# Reading a nanobody interface through its mutants

The starting design is a 126-residue nanobody (VHH), modelled with its CDR2 and CDR3 loops against a largely loop-built surface of a Streptomyces protein from peptidase inhibitor family I36. All structures and outcomes here come from prediction rather than measurement, so real binding may differ.

Target sequence: MSKARLAGTVAAVAAAVALGCGTGTEAQAAAPTSPSAVSPQVTSCPAASGYACFWVNSYRGGTMGKVSGDNPDFRYVHNTSGCTEYPGSWNDCISSVENQGTQCTVFFYSDAQYLGTRHSLSIGDRVNDFSLPSSQGGYNDPNFNDAISSNSWC

Starting binder: QVQLQESGGGLVMTGGSLRLSCAVSGRTSSTYSMAWFRQAPGKEREFVSGMRWNKRTAYSADSVKDRFTISRDKTKNTVYLQMNSLKPEDTAVYYCAARLSRVKRMISDIDIYDYWGQGTQVTVSS

The predicted pose of the binder on its target:
Amino acid sequence: MSKARLAGTVAAVAAAVALGCGTGTEAQAAAPTSPSAVSPQVTSCPAASGYACFWVNSYRGGTMGKVSGDNPDFRYVHNTSGCTEYPGSWNDCISSVENQGTQCTVFFYSDAQYLGTRHSLSIGDRVNDFSLPSSQGGYNDPNFNDAISSNSWC
Amino acid sequence: QVQLQESGGGLVMTGGSLRLSCAVSGRTSSTYSMAWFRQAPGKEREFVSGMRWNKRTAYSADSVKDRFTISRDKTKNTVYLQMNSLKPEDTAVYYCAARLSRVKRMISDIDIYDYWGQGTQVTVSS
Repeated sequence: MSKARLAGTVAAVAAAVALGCGTGTEAQAAAPTSPSAVSPQVTSCPAASGYACFWVNSYRGGTMGKVSGDNPDFRYVHNTSGCTEYPGSWNDCISSVENQGTQCTVFFYSDAQYLGTRHSLSIGDRVNDFSLPSSQGGYNDPNFNDAISSNSWC
Repeated sequence: QVQLQESGGGLVMTGGSLRLSCAVSGRTSSTYSMAWFRQAPGKEREFVSGMRWNKRTAYSADSVKDRFTISRDKTKNTVYLQMNSLKPEDTAVYYCAARLSRVKRMISDIDIYDYWGQGTQVTVSS
């Protein structure tokens, strides 16, 4: 697998570093040579875990959070990064999502209490960028970026 | 290119209510978020309340979040601050501010606001 090859080629001590080619979200080049200064890897949502996962940045960039139930107000869902417009929460912080639930579609809402614009995400699906057309895996909704404030399950 | 004009300030007694308005003109379709800041004499300008132009969710400083409510009317291009249960420490000049940048920063960060109104005085007496 390409990741394993990268890890196995320590001889490219420069490795990791860099590589160079397409990196994770935010178009980070690379790769970092110091142990962890720049990691191109994203935190993966565990397959079939029962969670809906979400990330601070598009294309699974930045810190990942997850939920397994309904949450009427993401101001009360913890976020340890400083991304949010309301500190310490996932409210208005999310730029990509993935459904690794095992039972049904997850819905994300742009306001608390299941209000505002609603978008759905089927089991196993991911949206890397909400502004993309639906034919490219998005919601065609750039205003949904940094807007998710509640979720429910079908 | 965005112009802001506050109104609705004045003298009010402790416990009273006041509603500030901020008329927004110019290139309003470019506005990402709006906020109210205030500055009491001898103090630095501080965040009061803010919201995204295209959302209804409000963000307020802890000192006012149970008493003040930001809202906006997109058809009138106007942002409001409803201030209830006013206290003498709310005495300040209140400024409306507009943010065009979508860079991911805290809505309370004064440095992201590109345009400012002239301010309106609120005085809360005993």

Numbering is sequential along each chain, with no antibody scheme. In the binder's CDR2, R52 hydrogen-bonds to the backbone of target D146, K55 forms a salt bridge with target D92, and Y59 lies against target E85 and Y86. In CDR3, R99 pairs with target E85, K104 pairs with target D146, and M106 rests on target P87.

Substitutions always refer to the binder. Each mutant is built on and compared with the reference, the best design so far.

## 1. Y32A/K55G

Y32, in CDR1, grazes target N145 and D146. Besides pairing with target D92, K55 hydrogen-bonds to S149 and the backbones of S110 and A147. The predicted verdict is an impaired binder. No reliable pose emerges. Glycine cannot reproduce the lysine's side-chain network, a likely cost, though Y32A may contribute.

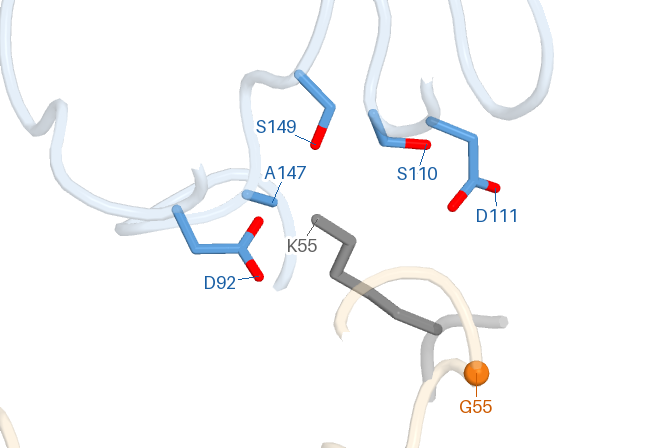
K55G laid onto the reference pose, with the old side chain gray, the new residue orange, and target residues including D92, A147 and S149 blue. Only one of the repeated predictions is pictured each time, with dashes for its possible hydrogen bonds; the text counts only contacts that most of the models share.

## 2. Y32N/R56F

Y32 brushes target N145 and D146, and CDR2's R56 brushes target D111. Were the binder to take on both substitutions, the expected result would be a loss of binding. The mutant cannot be placed with confidence. Removing a positive charge near an aspartate may matter, but such light contacts explain little.

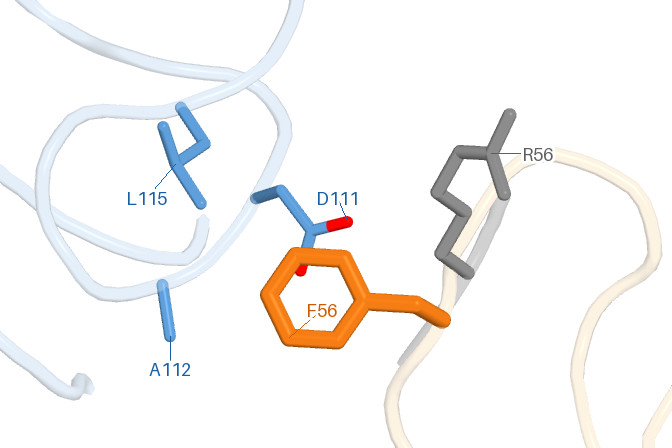
R56F beside target D111, A112 and L115.

## 3. R99S/I107L

In CDR3, R99 forms a salt bridge with target E85, which I107 only skims. With this pair, predicted binding worsens. The pose becomes uncertain. Serine is too short and lacks the charge to replace arginine, making it the likelier cause, although neither substitution is tested alone.

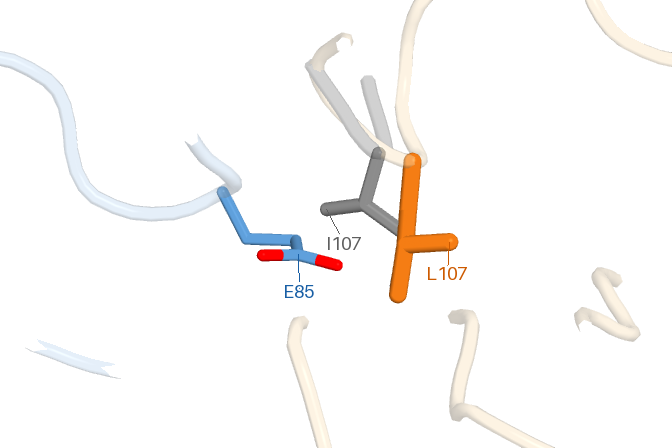
I107L beside target E85.

## 4. Y32T/R105N

Both positions are peripheral, Y32 near target N145 and D146, and CDR3's R105 near target E85. The computed verdict is an impaired binder. No dependable pose results, which the contacts do not explain. Every mutant replacing Y32 so far ranks lower, hinting that its ring matters, but each carries a second change.

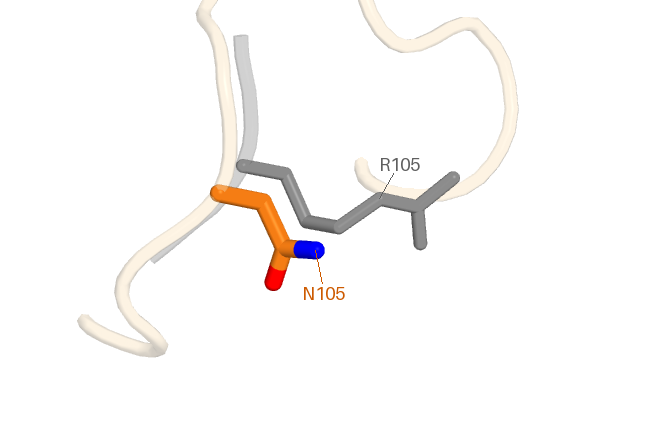
R105N, with no target residue close enough to be drawn.

## 5. K55G/M106R

K55 holds its polar network around target D92, while M106 rests on target P87. Making both substitutions would be expected to weaken binding. The mutant finds no convincing placement. K55G has now fared poorly with different partners, strengthening the inference that the lysine is an anchor.

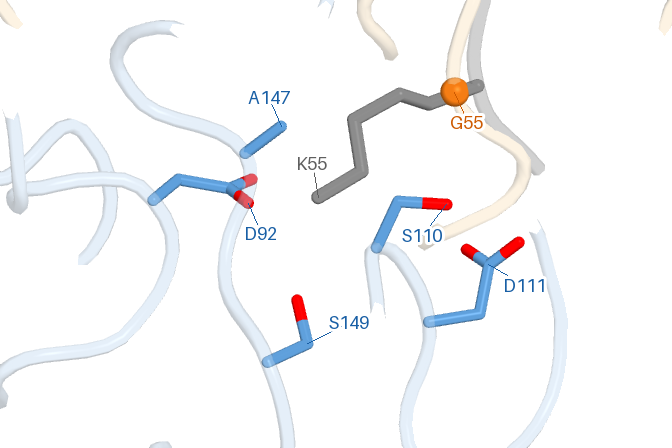
K55G laid onto the reference pose, among target D92, S110, A147 and S149.

## 6. R52K/N54L

R52 hydrogen-bonds to the backbone of target D146, and its CDR2 neighbor N54 just reaches target N143. Here predicted binding improves, and the mutant becomes the reference.

K52 keeps the backbone bond and adds a salt bridge with target E85. L54 nestles against target S110, N143 and F144. The pose shifts, bringing binder T31 and Y32 onto target N143 and letting Y32 bond to the N145 backbone. Binder Y59 loses its bond to target N91, and M106 leaves target P87. The new charge pair and leucine's nonpolar packing plausibly both help.

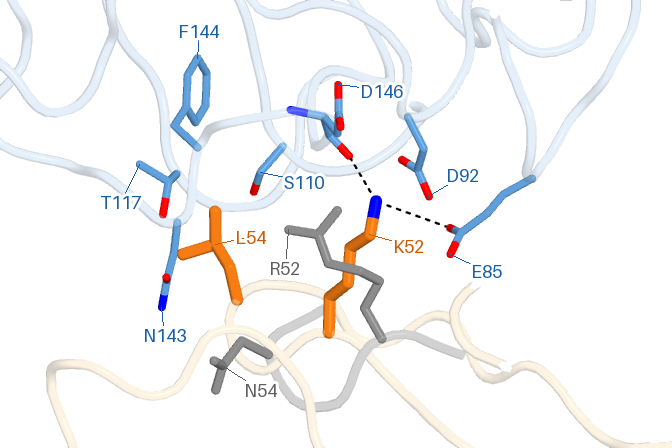
R52K/N54L with target E85, S110, N143, F144 and D146.

## 7. K55N/M106T

K55 retains its network around target D92, whereas M106 now only grazes target T84 and E85. The predicted verdict is a severely impaired binder. No trustworthy pose is found. Asparagine can form hydrogen bonds but lacks lysine's reach and charge, so polarity alone is probably insufficient at position 55.

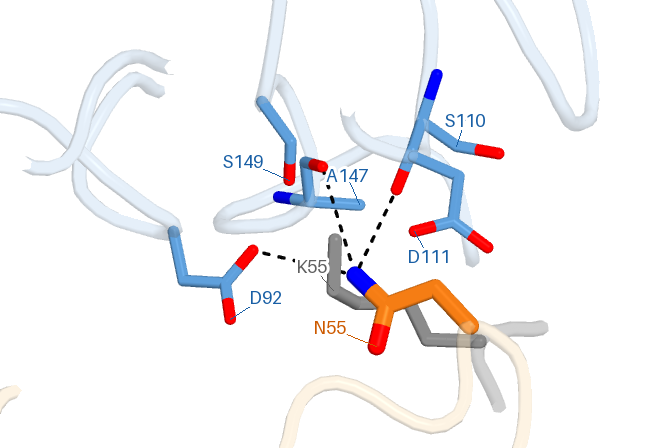
K55N among target D92, S110, A147 and S149.

## 8. R102L/R105E

CDR3's R102 lies against target P142 and bonds through its backbone to N145. R105 skims target T84 and E85. Adopting both substitutions would bring a large predicted loss of binding. The placement is unresolved. The pair removes positive charge and adds a carboxylate near an acidic surface, so repulsion is a reasonable suspect.

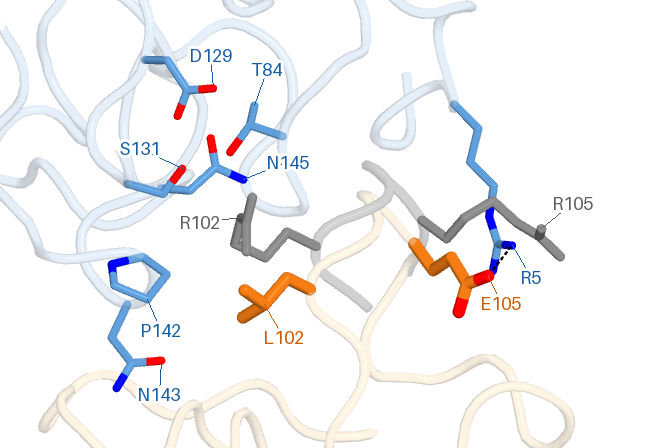
R102L/R105E with target T84, P142, N143 and N145.

## 9. V103T/I107P

In CDR3, V103 has no lasting target contact, while I107 now leans on target E85 and hydrogen-bonds to it through the backbone. Computed binding worsens sharply. The mutant has no clear pose. Proline lacks an amide hydrogen and restricts the backbone, so it may break that bond or distort the loop.

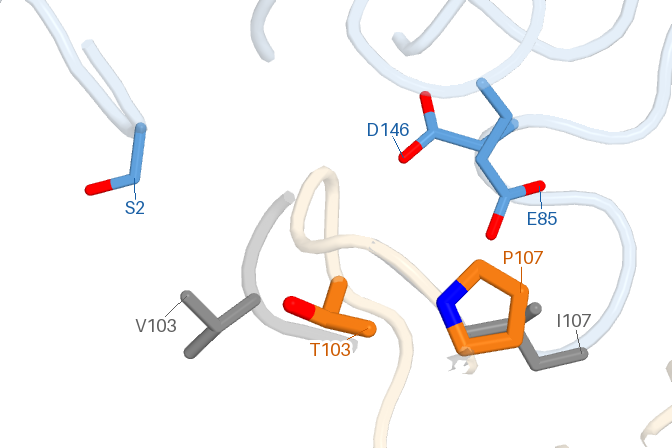
V103T/I107P laid onto the reference pose, with target E85 and D146.

## 10. S29T/R102Y

CDR1's S29 grazes target N143, and R102 contacts target P142 and N145. The predicted verdict is a greatly improved binder, which becomes the reference.

Y102 lies against target N145 and D146 and hydrogen-bonds to D146. Binder K55 gains a salt bridge with target D111, and K104 trades packing on target D146 for N57. T29 makes no lasting contact, so tyrosine, offering both a broad ring and a hydroxyl, is the likelier contributor, though it is not isolated.

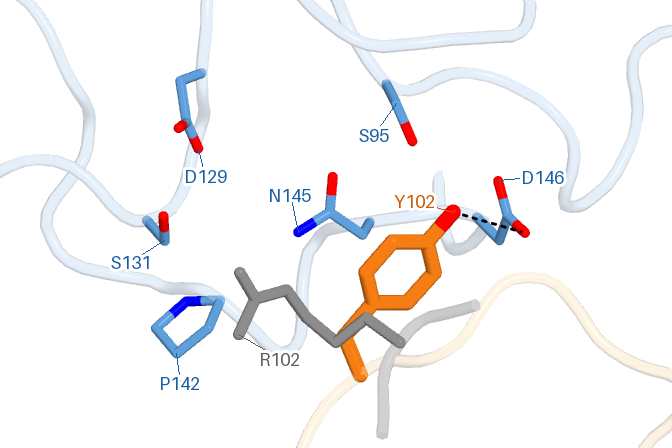
R102Y with target P142, N145 and D146.

## 11. Y59R/K104Y

Y59 covers target E85 and Y86 and hydrogen-bonds to D92. K104 touches target V56 and N57, bonds to the V56 backbone and pairs with D146. Were both replaced in this way, binding would be expected to fall steeply. No credible pose remains. Tyrosine at 104 cannot form the salt bridge and may crowd the site, though Y59R could share responsibility.

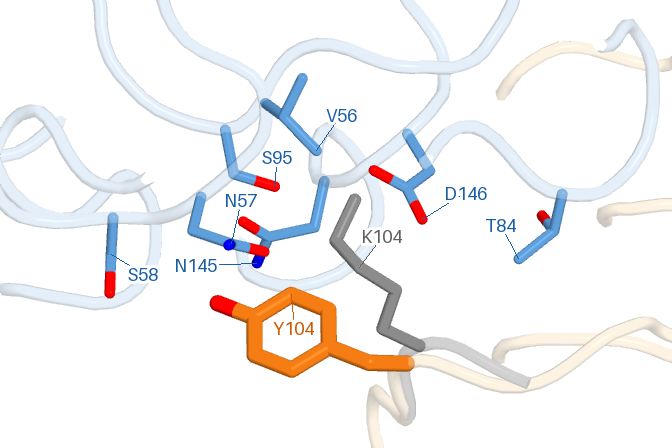
K104Y laid onto the reference pose, with target V56, N57 and D146.

## 12. R56K/Y102T

Binder R56 now bonds through its backbone to target D111, and Y102 sits on target N145 and D146. Predicted binding worsens greatly. The pose is in doubt. R56K preserves charge and could keep a backbone bond, so suspicion falls on threonine, which lacks tyrosine's reach and surface.

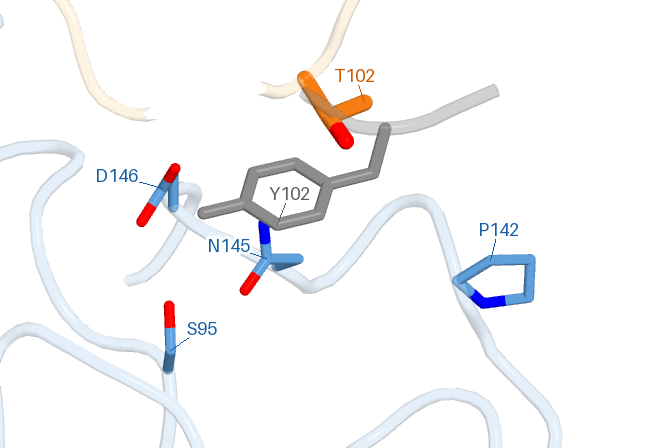
Y102T with target P142, N145 and D146.

## 13. Y32W/K104G

Y32 rests on target N143 and bonds to the N145 backbone, while K104 spans target V56, N57 and D146. The computed verdict is a heavily impaired binder. It cannot be positioned reliably. Tryptophan lacks tyrosine's hydroxyl, and glycine removes the lysine's charge and packing, so either could be responsible.

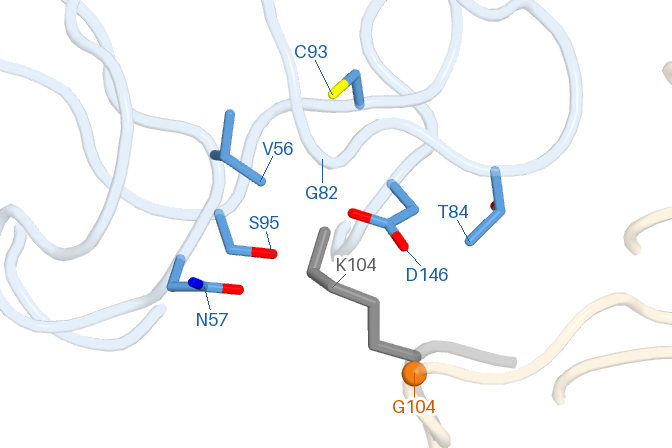
K104G laid onto the reference pose, with target V56, N57 and D146.

## 14. L54Y/R105H

L54 fits among target S110, T117, N143 and F144, and R105 brushes target T84 and E85. Taking on this pair would cause a large predicted loss of binding.

Y54 packs only against target N143, and H105 has no persistent contact. Binder Y102 gains target P142 but loses its packing on D146, K104 loses packing on target V56, and T31 loses its bond to target N143. The bulky ring probably fits poorly and unsettles neighboring loops.

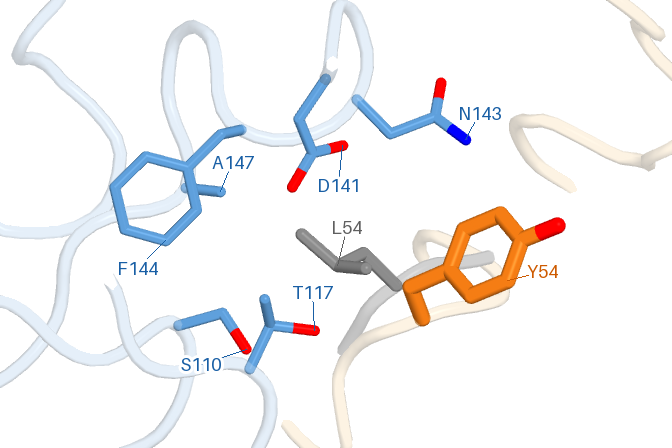
L54Y with target S110, T117, N143 and F144.

## 15. L54Y/M106R

L54 occupies the same patch, and M106 now rests on target T84. Modelled binding worsens markedly.

This time Y54 reaches target S110, N143, F144 and A147, but still misses T117. R106 stays on target T84, and binder K104 regains packing on target D146. However, T31 again loses its bond to target N143, and K55 loses both packing on target D92 and its D111 salt bridge. Tyrosine seems to fit here only at its neighbors' expense.

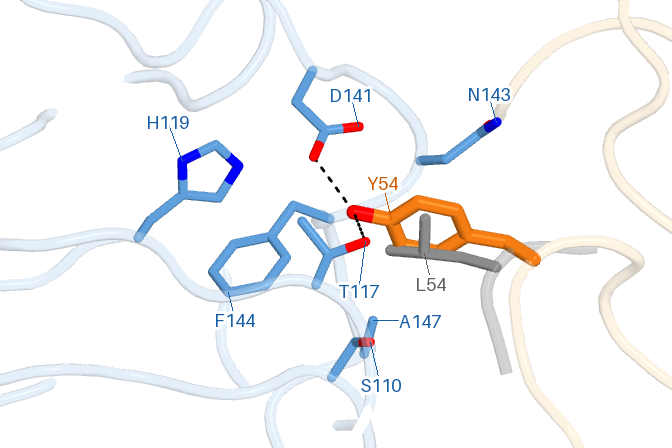
L54Y with target S110, N143, F144 and A147.

## 16. Y59I/M106K

Y59 contacts target E85, Y86 and D92, and M106 contacts target T84. The predicted verdict is an improved binder, and both substitutions carry forward into the reference.

I59 packs on target E85 alone, and K106 stays on target T84. Binder K52 gains a salt bridge with target D92, while K104 loses packing on target N57. The smaller residue at 59 may make room for that bridge, and K106 may suit the acidic surroundings, but their effects cannot be separated.

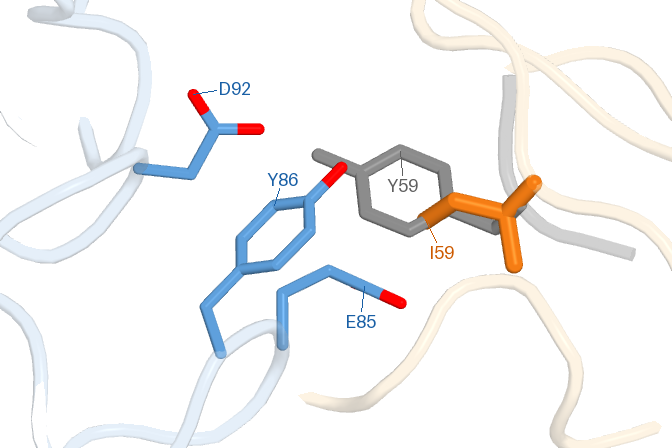
Y59I with target E85, Y86 and D92.

## 17. T57Y/I59N

CDR2's T57 grazes target D111, and I59 leans on target E85. With both substitutions, the expected result would be a major loss of binding.

Y57 only brushes target Y86, N91, D92, D111 and S149. N59 keeps E85 and hydrogen-bonds to Y86, and binder K55 gains packing on target D111. Yet L54 comes away from target S110 and F144, and T31 loses its bond to target N143. The added contacts apparently cannot repay this disruption.

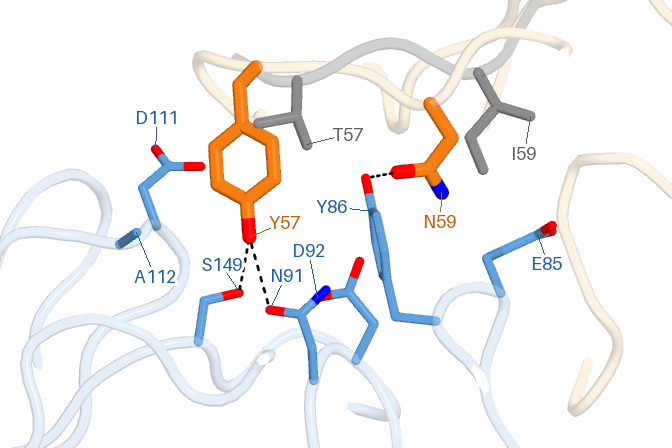
T57Y/I59N with target E85, Y86, D92 and D111.

## 18. L54V/R105F

L54 packs among target S110, T117, N143 and F144, while R105 skims target T84 and E85. Predicted binding worsens substantially.

V54 retains only target S110, adding a backbone hydrogen bond to it. F105 remains peripheral, and binder K104 loses packing on target V56. Valine appears too short for the patch, although the charge lost at 105 may also count.

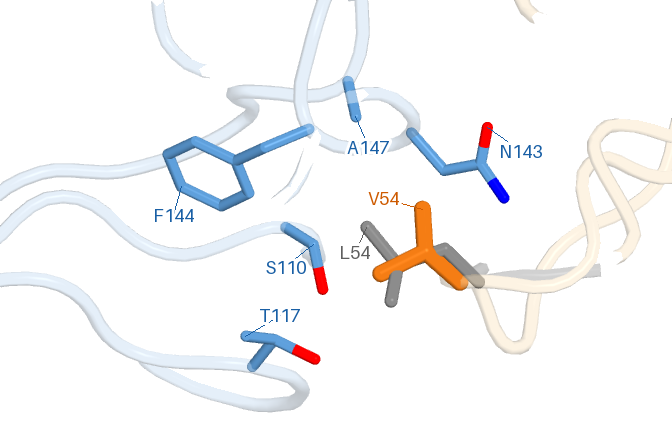
L54V with target S110, T117, N143 and F144.

## What this target wants from a binder

The best design overall is mutant 16, carrying S29T/R52K/N54L/Y59I/R102Y/M106K. Its interface is modelled with confidence, and it is predicted to bind far better than the start.

Final binder: QVQLQESGGGLVMTGGSLRLSCAVSGRTTSTYSMAWFRQAPGKEREFVSGMKWLKRTAISADSVKDRFTISRDKTKNTVYLQMNSLKPEDTAVYYCAARLSYVKRKISDIDIYDYWGQGTQVTVSS

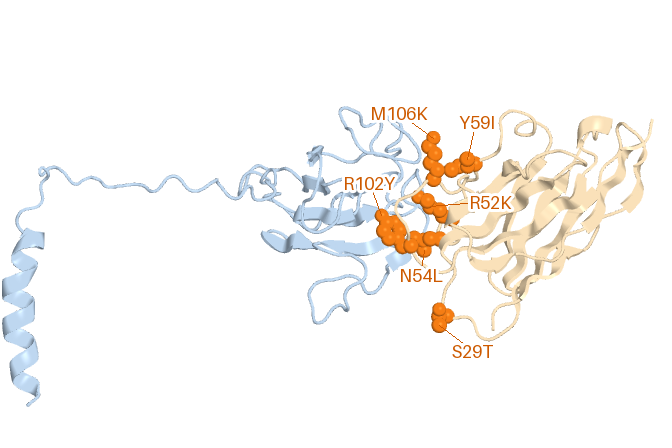
The whole final complex, with the target pale blue, the binder pale orange, and side chains that differ from the start as orange spheres.

The predictions favor long, positively charged side chains facing the target's aspartates. Binder K52 and K55 pair with target D92, binder K104 pairs with target D146, and each also hydrogen-bonds to the target's backbone.

They favor leucine at binder position 54, fitted against target S110, T117, N143 and F144, and tyrosines at 32 and 102, lying along target N143 to D146. Near target T84 and E85, the preferred combination is isoleucine at 59, lysine at 106 and a residue at 107 that preserves the backbone bond to E85.

The predictions discourage replacing K55 or K104 with uncharged residues, putting tyrosine or valine at 54, shrinking Y102, and introducing bulk at 57, glutamate at 105 or proline at 107. Because substitutions come in pairs, each of these preferences is an inference. Together they suggest judging a new contact by what it does to those already in place.